Side-chain replacements in an antibody Fv designed against DksA

The target was the RNA polymerase-binding transcription factor DksA from Planctomycetota, possibly a single domain of it: MQDLSAIRQRLQHDLREQIQRVENFENRLRQPGDEDWEEQATQRSNDEVLQSLSVQAHEEIEQIRRAISRIDEGSYGRCARCDKPISQARLELMPYTTTCVDCA

The starting Fv had these heavy and light chains: VH: EVQLQQSGAELVKPGASVKISCKASGYTFTDYRMNWVKQSRGKSLEWIGYIAPRSDYTNYNQRFKGKATLTVDKSSSTAYIQLNSLTSEDSAVYYCARESEKALGSMGYWGQGTSVTVSS VL: DIVMTQTTSSLSASLGDRVTISCRASQDIIHFLNWYQQKPDGTVKLLLYYAHYLESGVPSRFSGSGSGTDYSLTISNLEPEDIATYYCQQGYSTTATFGGGTKLEIK

A model of the two together, with the target as the first chain:
């Protein structure tokens, strides 16, 4: 039996963590570059990595927000494609999933 | 392609009710929230609320509770807004707008709008 | 409710110009900001989501920036089809709110 309140609290914690990661990446991206050529080249490489990580974190943020929304709307833990229950084991491993194994 | 087709313009008298339809096609109707947005002439867009068609869950802007009622007909993939006890303040264009699959809280696809004119 | 403010209600610019439209939120909305274009015929479309990602099919001359409470939309190389009103909207809260809009005119 799933405790939706506890799951919702964990998802909200995960959401705050990912939002903080995005803000940290974007704060780093706003800092002025160094004048040293070698450090500027390293900073450009780091900026590309930070932008890629920021995109990934935004995608996870949206997955978490959808999971919370599904809890609030009464549809969490049901497959979006076939409307069958998603297994508890799958939800414990992938709390953001919206599809059962057969529809994935 | 996602398409939202709204019903035609309405000219109504004060105190009446009106029901606007928004027929969806090109996607699985029950997978996405449907928003409704009001725009009075010369004014900004104002969010009315959304309905989640799978569960009939509704979330309203407090200013529209009692004024607007959101419903869906899943068999025809159609969302509705009913507006009650109309006054001249309700004269506006009303849009349906489906949420985006990429960003919760965004409105990725819009109907063409339905003009409602309330006059005596 | 989170109040969204676009202090510039109307803007006039020439073809080829770069214009910037500002939007301010009454609290931190953590990049949950969307931009919409409404053409004079009433047609509305999503331009940007999450402050700076372009919706599919939107030209790259549109870009978004900002964080916290302060956001902006930039249109580079202004074209005639860009005559429209531009709205910001926060998607942070479960109750969406829009800015007042900025009408862009091309002289």
């Amino acid at each position: 039996m799933q405790d939706l309140s506890a799951i919702r609290q964990r998802l909200q914690h995960d959401l705050r963590e990912q939002i903080q990661r995005v803000e940290n990446f974007e704060n780093r991206l706003r800092q002025p570059g160094d004048e040293d050529w070698e450090e500027q080249a390293t900073q450009r490489s780091n900026d590309e990595v930070l932008q890629s990580l920021s995109v990934q974190a935004h995608e996870e943020i949206e997955q978490i927000r959808r999971a919370i929304s599904r809890i609030d709307e009464g549809s969490y833990g049901r497959c979006a494609r076939c409307d069958k229950p998603i297994s508890q084991a799958r939800l414990e491993l992938m709390p953001y999933t919206t599809t059962c194994v057969d529809c994935a | 392609e996602v398409q939202l087709q709204q019903s035609g313009a309405e000219l109504v008298k004060p105190g009446a009710s009106v029901k606007i339809s928004c027929k969806a096609s090109g996607y699985t109707f029950t997978d996405y929230r449907m928003n409704w947005v009001k725009q009075s002439r010369g004014k900004s867009l104002e969010w009315i609320g959304y309905i989640a068609p799978r569960s009939d869950y509704t979330n309203y802007n407090q200013r529209f509770k009692g004024k607007a009622t959101l419903t869906v007909d899943k068999s025809s993939s159609t969302a509705y807004i009913q507006l009650n006890s109309l006054t001249s303040e309700d004269s506006a264009v009303y849009y349906c707008a489906r949420e985006s699959e990429k960003a919760l809280g965004s409105m990725g696809y819009w109907g063409q709008g339905t003009s409602v004119t309330v006059s005596s | 409710d989170i109040v969204m403010t676009q202090t510039t209600s109307s803007l006039s610019a020439s073809l080829g110009d770069r214009v910037t439209i500002s939007c301010r939120a009454s609290q931190d909305i953590i990049h949950f900001l969307n931009w919409y274009q409404q053409k004079p015929d009433g047609t509305v479309k999503l331009l940007l989501y999450y402050a700076h990602y372009l919706e599919s099919g939107v030209p790259s001359r549109f870009s978004g920036s900002g964080s916290g409470t302060d956001y902006s939309l930039t249109i580079s190389n202004l074209e005639p089809e860009d005559i429209a009103t531009y709205y910001c909207q926060q998607g942070y809260s479960t109750t969406a709110t829009f800015g007042g809009g900025t009408k862009l005119e091309i002289k």

The site was largely helical. The light chain faced target residues Ile19, Val22, His58 and Ile61, while the heavy chain reached from Glu62, Arg65 and Arg66 to Glu73 and the following loop. Binder residues carry the prefix H: or L: and are numbered sequentially along each chain; target residues have no prefix. All structures were modelled, so every effect on binding is a prediction rather than a measurement.

1. The first round tested L:H31F, replacing a CDR-L1 histidine that hydrogen-bonded to Glu26. Predicted affinity rose, and the design became the running best. The phenylalanine lay against Val22, His58 and Ile61, suggesting that covering this largely nonpolar patch was worth more than the hydrogen bond.

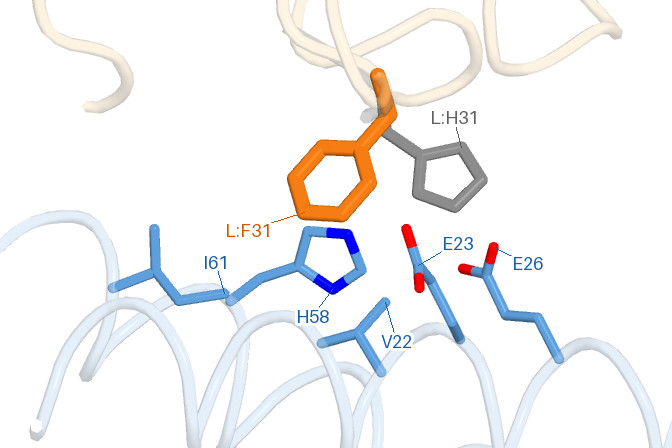
L:H31F is shown with Val22, Glu23, Glu26, His58 and Ile61, the old side chain in gray, the new in orange and target residues in blue. Dashes in these pictures mark polar contacts in a single prediction; the discussion ignores those that don't recur across predictions.

2. L:Y53F removed the hydroxyl from a CDR-L2 tyrosine that rested on Val55 and His58 and hydrogen-bonded to the latter. The design ranked worse and was set aside. The Fv adopted a different pose, with the ring against Ile19 and Val22, so the loss could not be assigned simply to the missing bond.

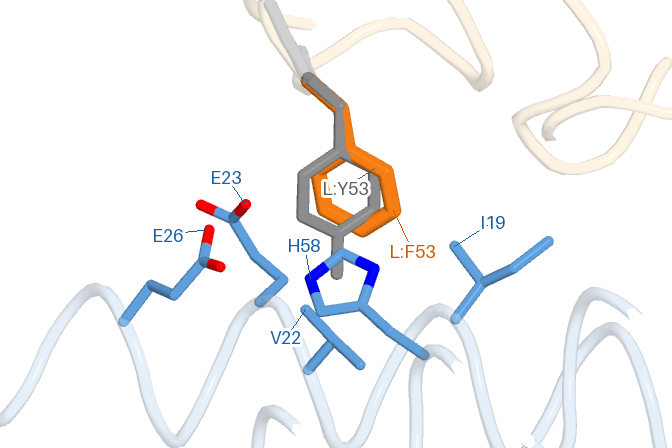
L:Y53F is shown near Ile19, Val22 and His58, with the old binder superimposed on the new pose.

3. L:Y53N replaced the same tyrosine, and H:A103S changed a CDR-H3 alanine that grazed Glu62 and Arg66. The ranking hardly moved, and neither was kept. The serine remained peripheral and the asparagine found no lasting contact, which suggested that the tyrosine's contacts were dispensable in this combination.

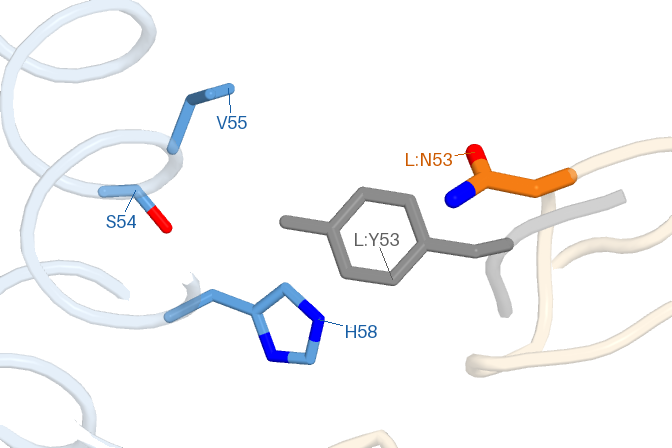
L:Y53N is shown beside Ser54, Val55 and His58.

4. H:S55T added a methyl group to a CDR-H2 serine hydrogen-bonded to the Glu73 backbone. Predicted affinity was essentially unchanged, and the running best stood. Threonine preserved the bond and added packing against Glu73 and Ser75, without evident benefit.

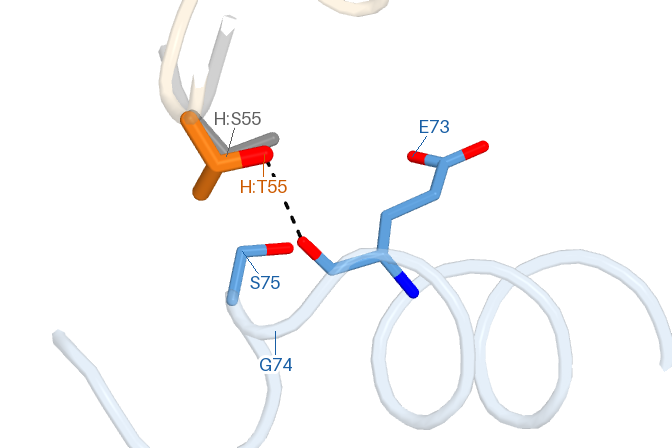
H:S55T is shown with Glu73, Gly74 and Ser75.

5. H:S55T was tried again with L:A51R, which replaced a CDR-L2 alanine lacking any stable target contact. This pair gave a better predicted binder, and both were carried forward. The threonine still bonded to the Glu73 backbone, while the arginine formed a salt bridge with Glu26 despite the nearby positive charge of Arg30. Because H:S55T alone had been neutral, the gain probably came from the arginine's reach to Glu26.

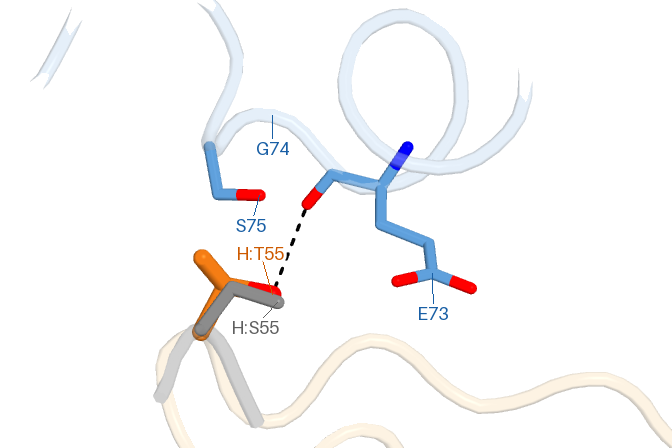
H:S55T, one of the two replacements, is shown against Glu73, Gly74 and Ser75.

6. H:Y57R replaced a CDR-H2 tyrosine lying against Glu73. Predicted affinity fell sharply, so the tyrosine stayed. The arginine also packed against Glu73 and hydrogen-bonded to the Asp72 backbone, but H:Ala52 lost its contact with Glu73. A rigid ring may have supported this loop better, although the contacts did not explain so large a fall.

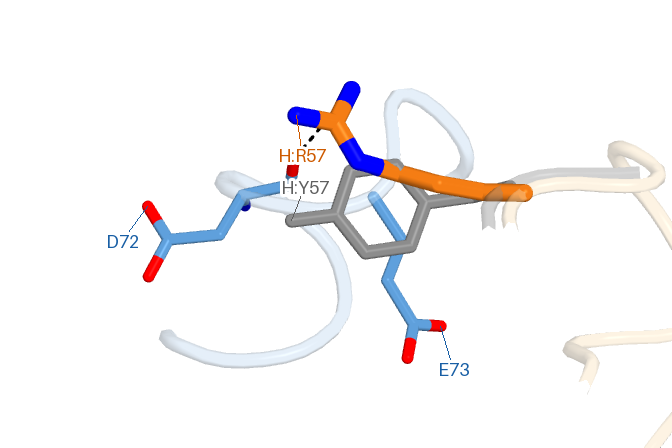
H:Y57R is shown beside Asp72 and Glu73.

7. L:Y53F, at the tyrosine bonded to His58, was paired with H:Y32D, at a CDR-H1 position with no persistent contact. The design ranked level with the running best and was not adopted. This time the phenylalanine stayed on His58, and the aspartate brushed Arg66. H:Glu99 lost its salt bridge to Arg66 while H:Arg54 gained one to Asp83, changes that may have offset each other.

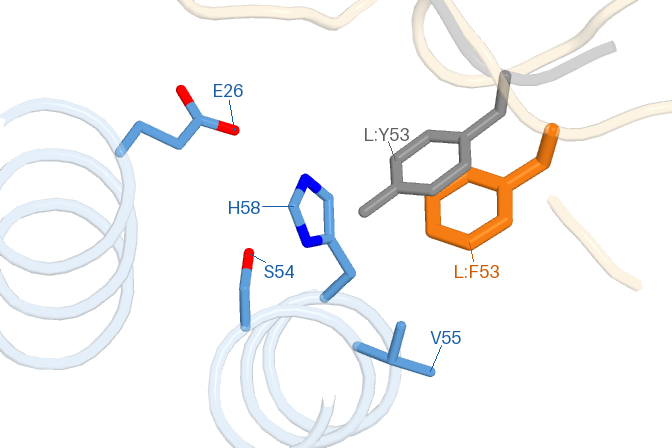
L:Y53F is shown with Glu26, Ser54, Val55 and His58.

8. H:K102E reversed the charge of a CDR-H3 lysine at the fringe of Glu62 and Arg66. By the model, the variant was far less likely to bind, and it was discarded. The pose shifted, the glutamate paired with Arg16, and both H:Arg33 and H:Tyr50 lost their bonds to Glu73. Charge at this position apparently influenced placement despite little direct contact.

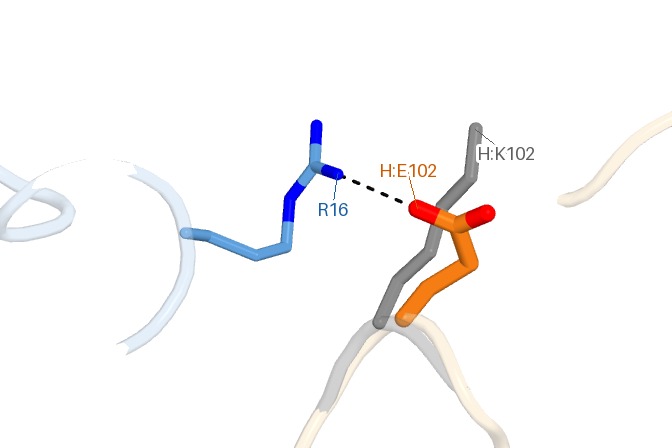
H:K102E is shown with Arg16, the old binder overlaid on the new pose.

9. H:G105S gave a side chain to a CDR-H3 glycine that had no regular target partner. Predicted affinity held about steady, and glycine was retained. The serine only skimmed Arg65, while neighbouring H:Leu104 lost its backbone bond to Arg65 and its packing on Ser69.

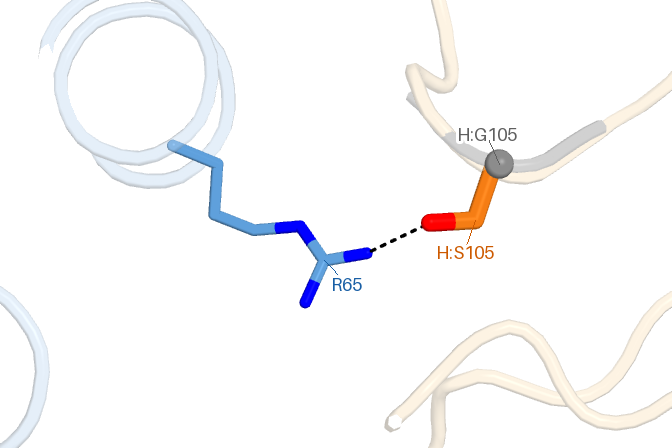
H:G105S is shown next to Arg65.

10. This round combined H:D31N, L:I30L, L:Y50F and L:Y92S. Beforehand, H:Asp31 formed a salt bridge with Arg81, L:Ile30 rested on Ile19, L:Tyr50 lay against His58 and hydrogen-bonded to Glu62 and Arg65, and L:Tyr92 grazed Arg65. The combination ranked better and became the running best. L:Phe50 packed against Val22 and His58, L:Leu30 stayed on Ile19, and the other two made only marginal contact. Fuller nonpolar coverage around Val22 was a plausible cause, but no replacement was tested alone.

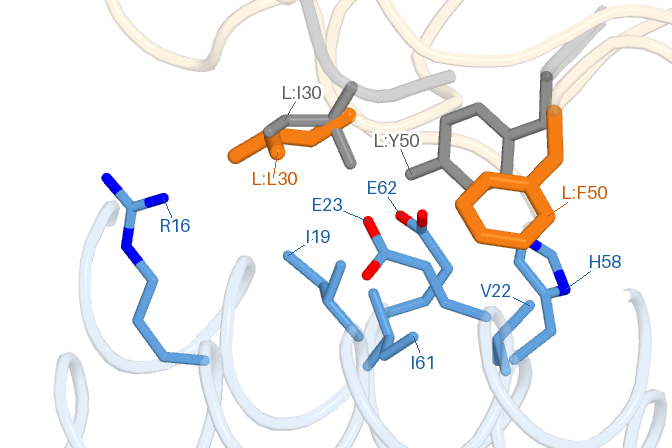
L:Y50F and L:I30L are shown among target residues including Ile19, Val22, His58 and Glu62.

11. H:Y50A removed a tyrosine hydrogen-bonded to Glu73, and L:S93D replaced a CDR-L3 serine lightly touching Arg65. The variant was about as likely to bind, by the model, and was not kept. Neither new residue held a target contact. Hydrogen bonds gained elsewhere, including those from the H:Ser100 and H:Glu101 backbones to Arg66, may have compensated.

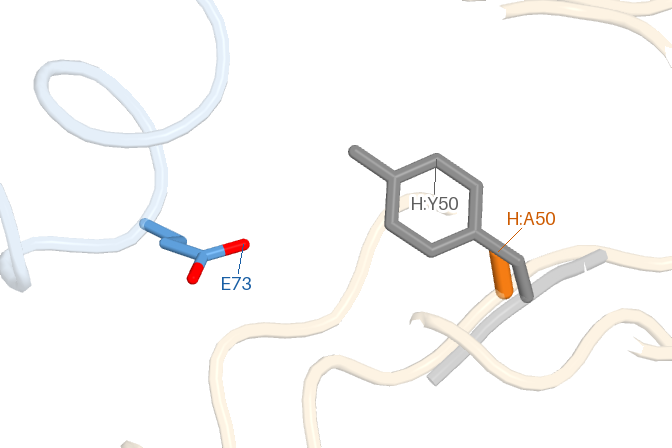
H:Y50A is shown beside Glu73.

12. L:F31D and L:F32M replaced adjacent rings, the first lying on Val22 and Glu23, the second on Ile19, Ile61 and Arg65. The result was a far poorer predicted binder and was dropped. In a shifted pose, the aspartate had no stable partner and the methionine met Gln12. Lost aromatic packing and an acid introduced near Glu23 could both have contributed, but the two replacements were not separated.

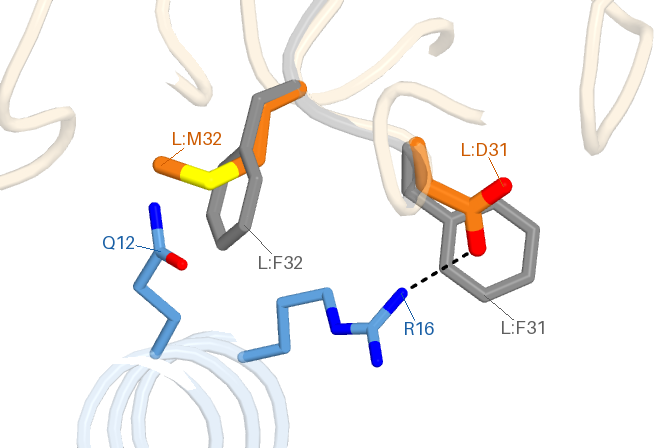
L:F31D and L:F32M are shown with Gln12 and Arg16, the old binder superimposed on the new pose.

13. L:F31Y added a hydroxyl to the ring on Val22 and Glu23. The design ranked about the same, so phenylalanine remained. Tyrosine kept that packing and hydrogen-bonded to Glu23, which implied that the ring already supplied most of the benefit.

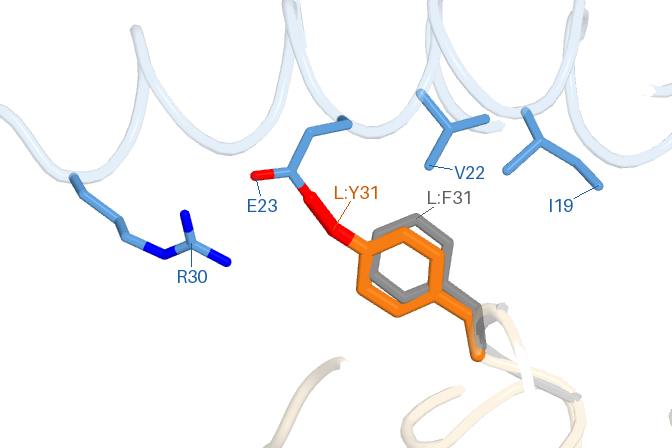
L:F31Y is shown with Ile19, Val22, Glu23 and Arg30.

14. L:F50L and L:Y53K replaced two rings on His58, which also touched Val22 and Val55, respectively. Predicted affinity fell, and both were rejected. The leucine packed against Glu62 instead, the lysine made no lasting contact, and L:Tyr49 lost its contact with His58. Thinner aromatic cover over His58 was the likely cost, even though L:Phe31 now reached it.

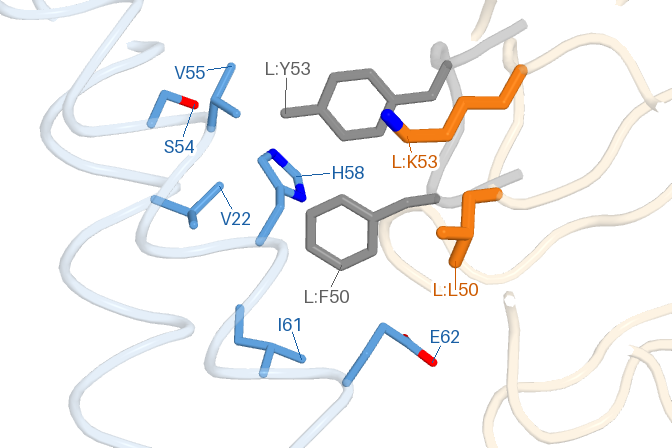
L:F50L and L:Y53K are shown near Val22, Val55, His58 and Glu62.

15. H:R33Q replaced an arginine that hydrogen-bonded to Ser69 and formed a salt bridge with Glu73, while H:E101D shortened a glutamate at the edge of Arg66. Predicted affinity showed no clear change, and neither was carried forward. The aspartate had no consistent contact, but the glutamine hydrogen-bonded to both Ser69 and Glu73, suggesting that a neutral donor could serve here.

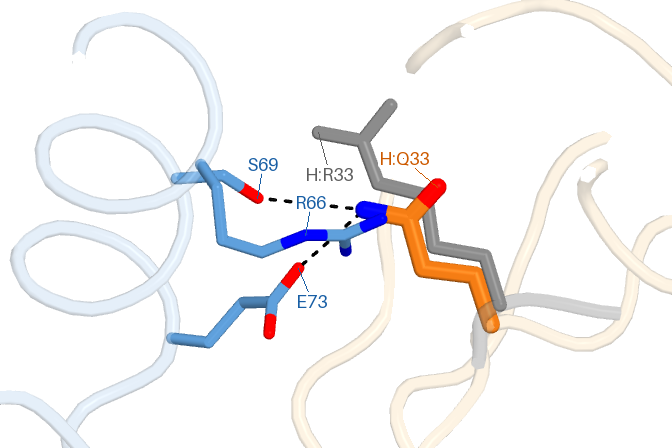
H:R33Q is shown with Arg66, Ser69 and Glu73.

The best design overall came from round 10 and ranked far better than the start, with a confidently predicted interface. It carried H:D31N, H:S55T, L:I30L, L:H31F, L:Y50F, L:A51R and L:Y92S: VH: EVQLQQSGAELVKPGASVKISCKASGYTFTNYRMNWVKQSRGKSLEWIGYIAPRTDYTNYNQRFKGKATLTVDKSSSTAYIQLNSLTSEDSAVYYCARESEKALGSMGYWGQGTSVTVSS VL: DIVMTQTTSSLSASLGDRVTISCRASQDILFFLNWYQQKPDGTVKLLLYFRHYLESGVPSRFSGSGSGTDYSLTISNLEPEDIATYYCQQGSSTTATFGGGTKLEIK

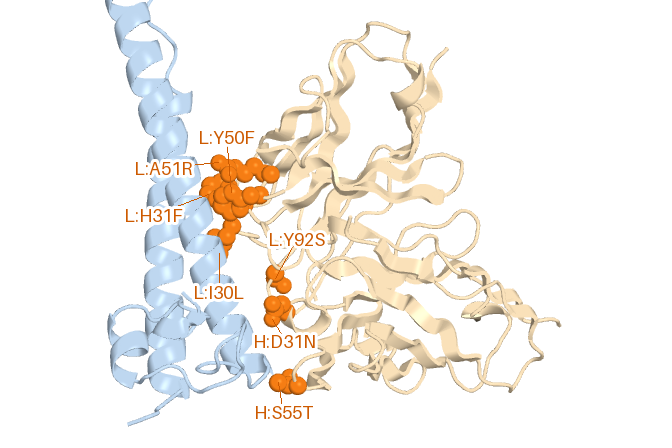
The whole final complex is shown with the target pale blue, the binder pale orange and side chains differing from the start as orange spheres.

Taken together, the predictions favored a nonpolar, largely aromatic light-chain surface over Ile19, Val22, His58 and Ile61. This meant phenylalanine or tyrosine at L:31, supported by rings at L:32 and L:50, an aliphatic residue at L:30 and tyrosine at L:53, with arginine at L:51 reaching Glu26. On the heavy chain they favored tyrosine at H:57, a hydrogen-bond donor at H:33 and a small hydroxyl side chain at H:55, all around Glu73. H:Leu104 and the L:Gly91 backbone held Arg65, although neither was varied. The changes to avoid were glutamate at H:102, arginine at H:57, and joint removal of the rings at L:31 and L:32 or at L:50 and L:53.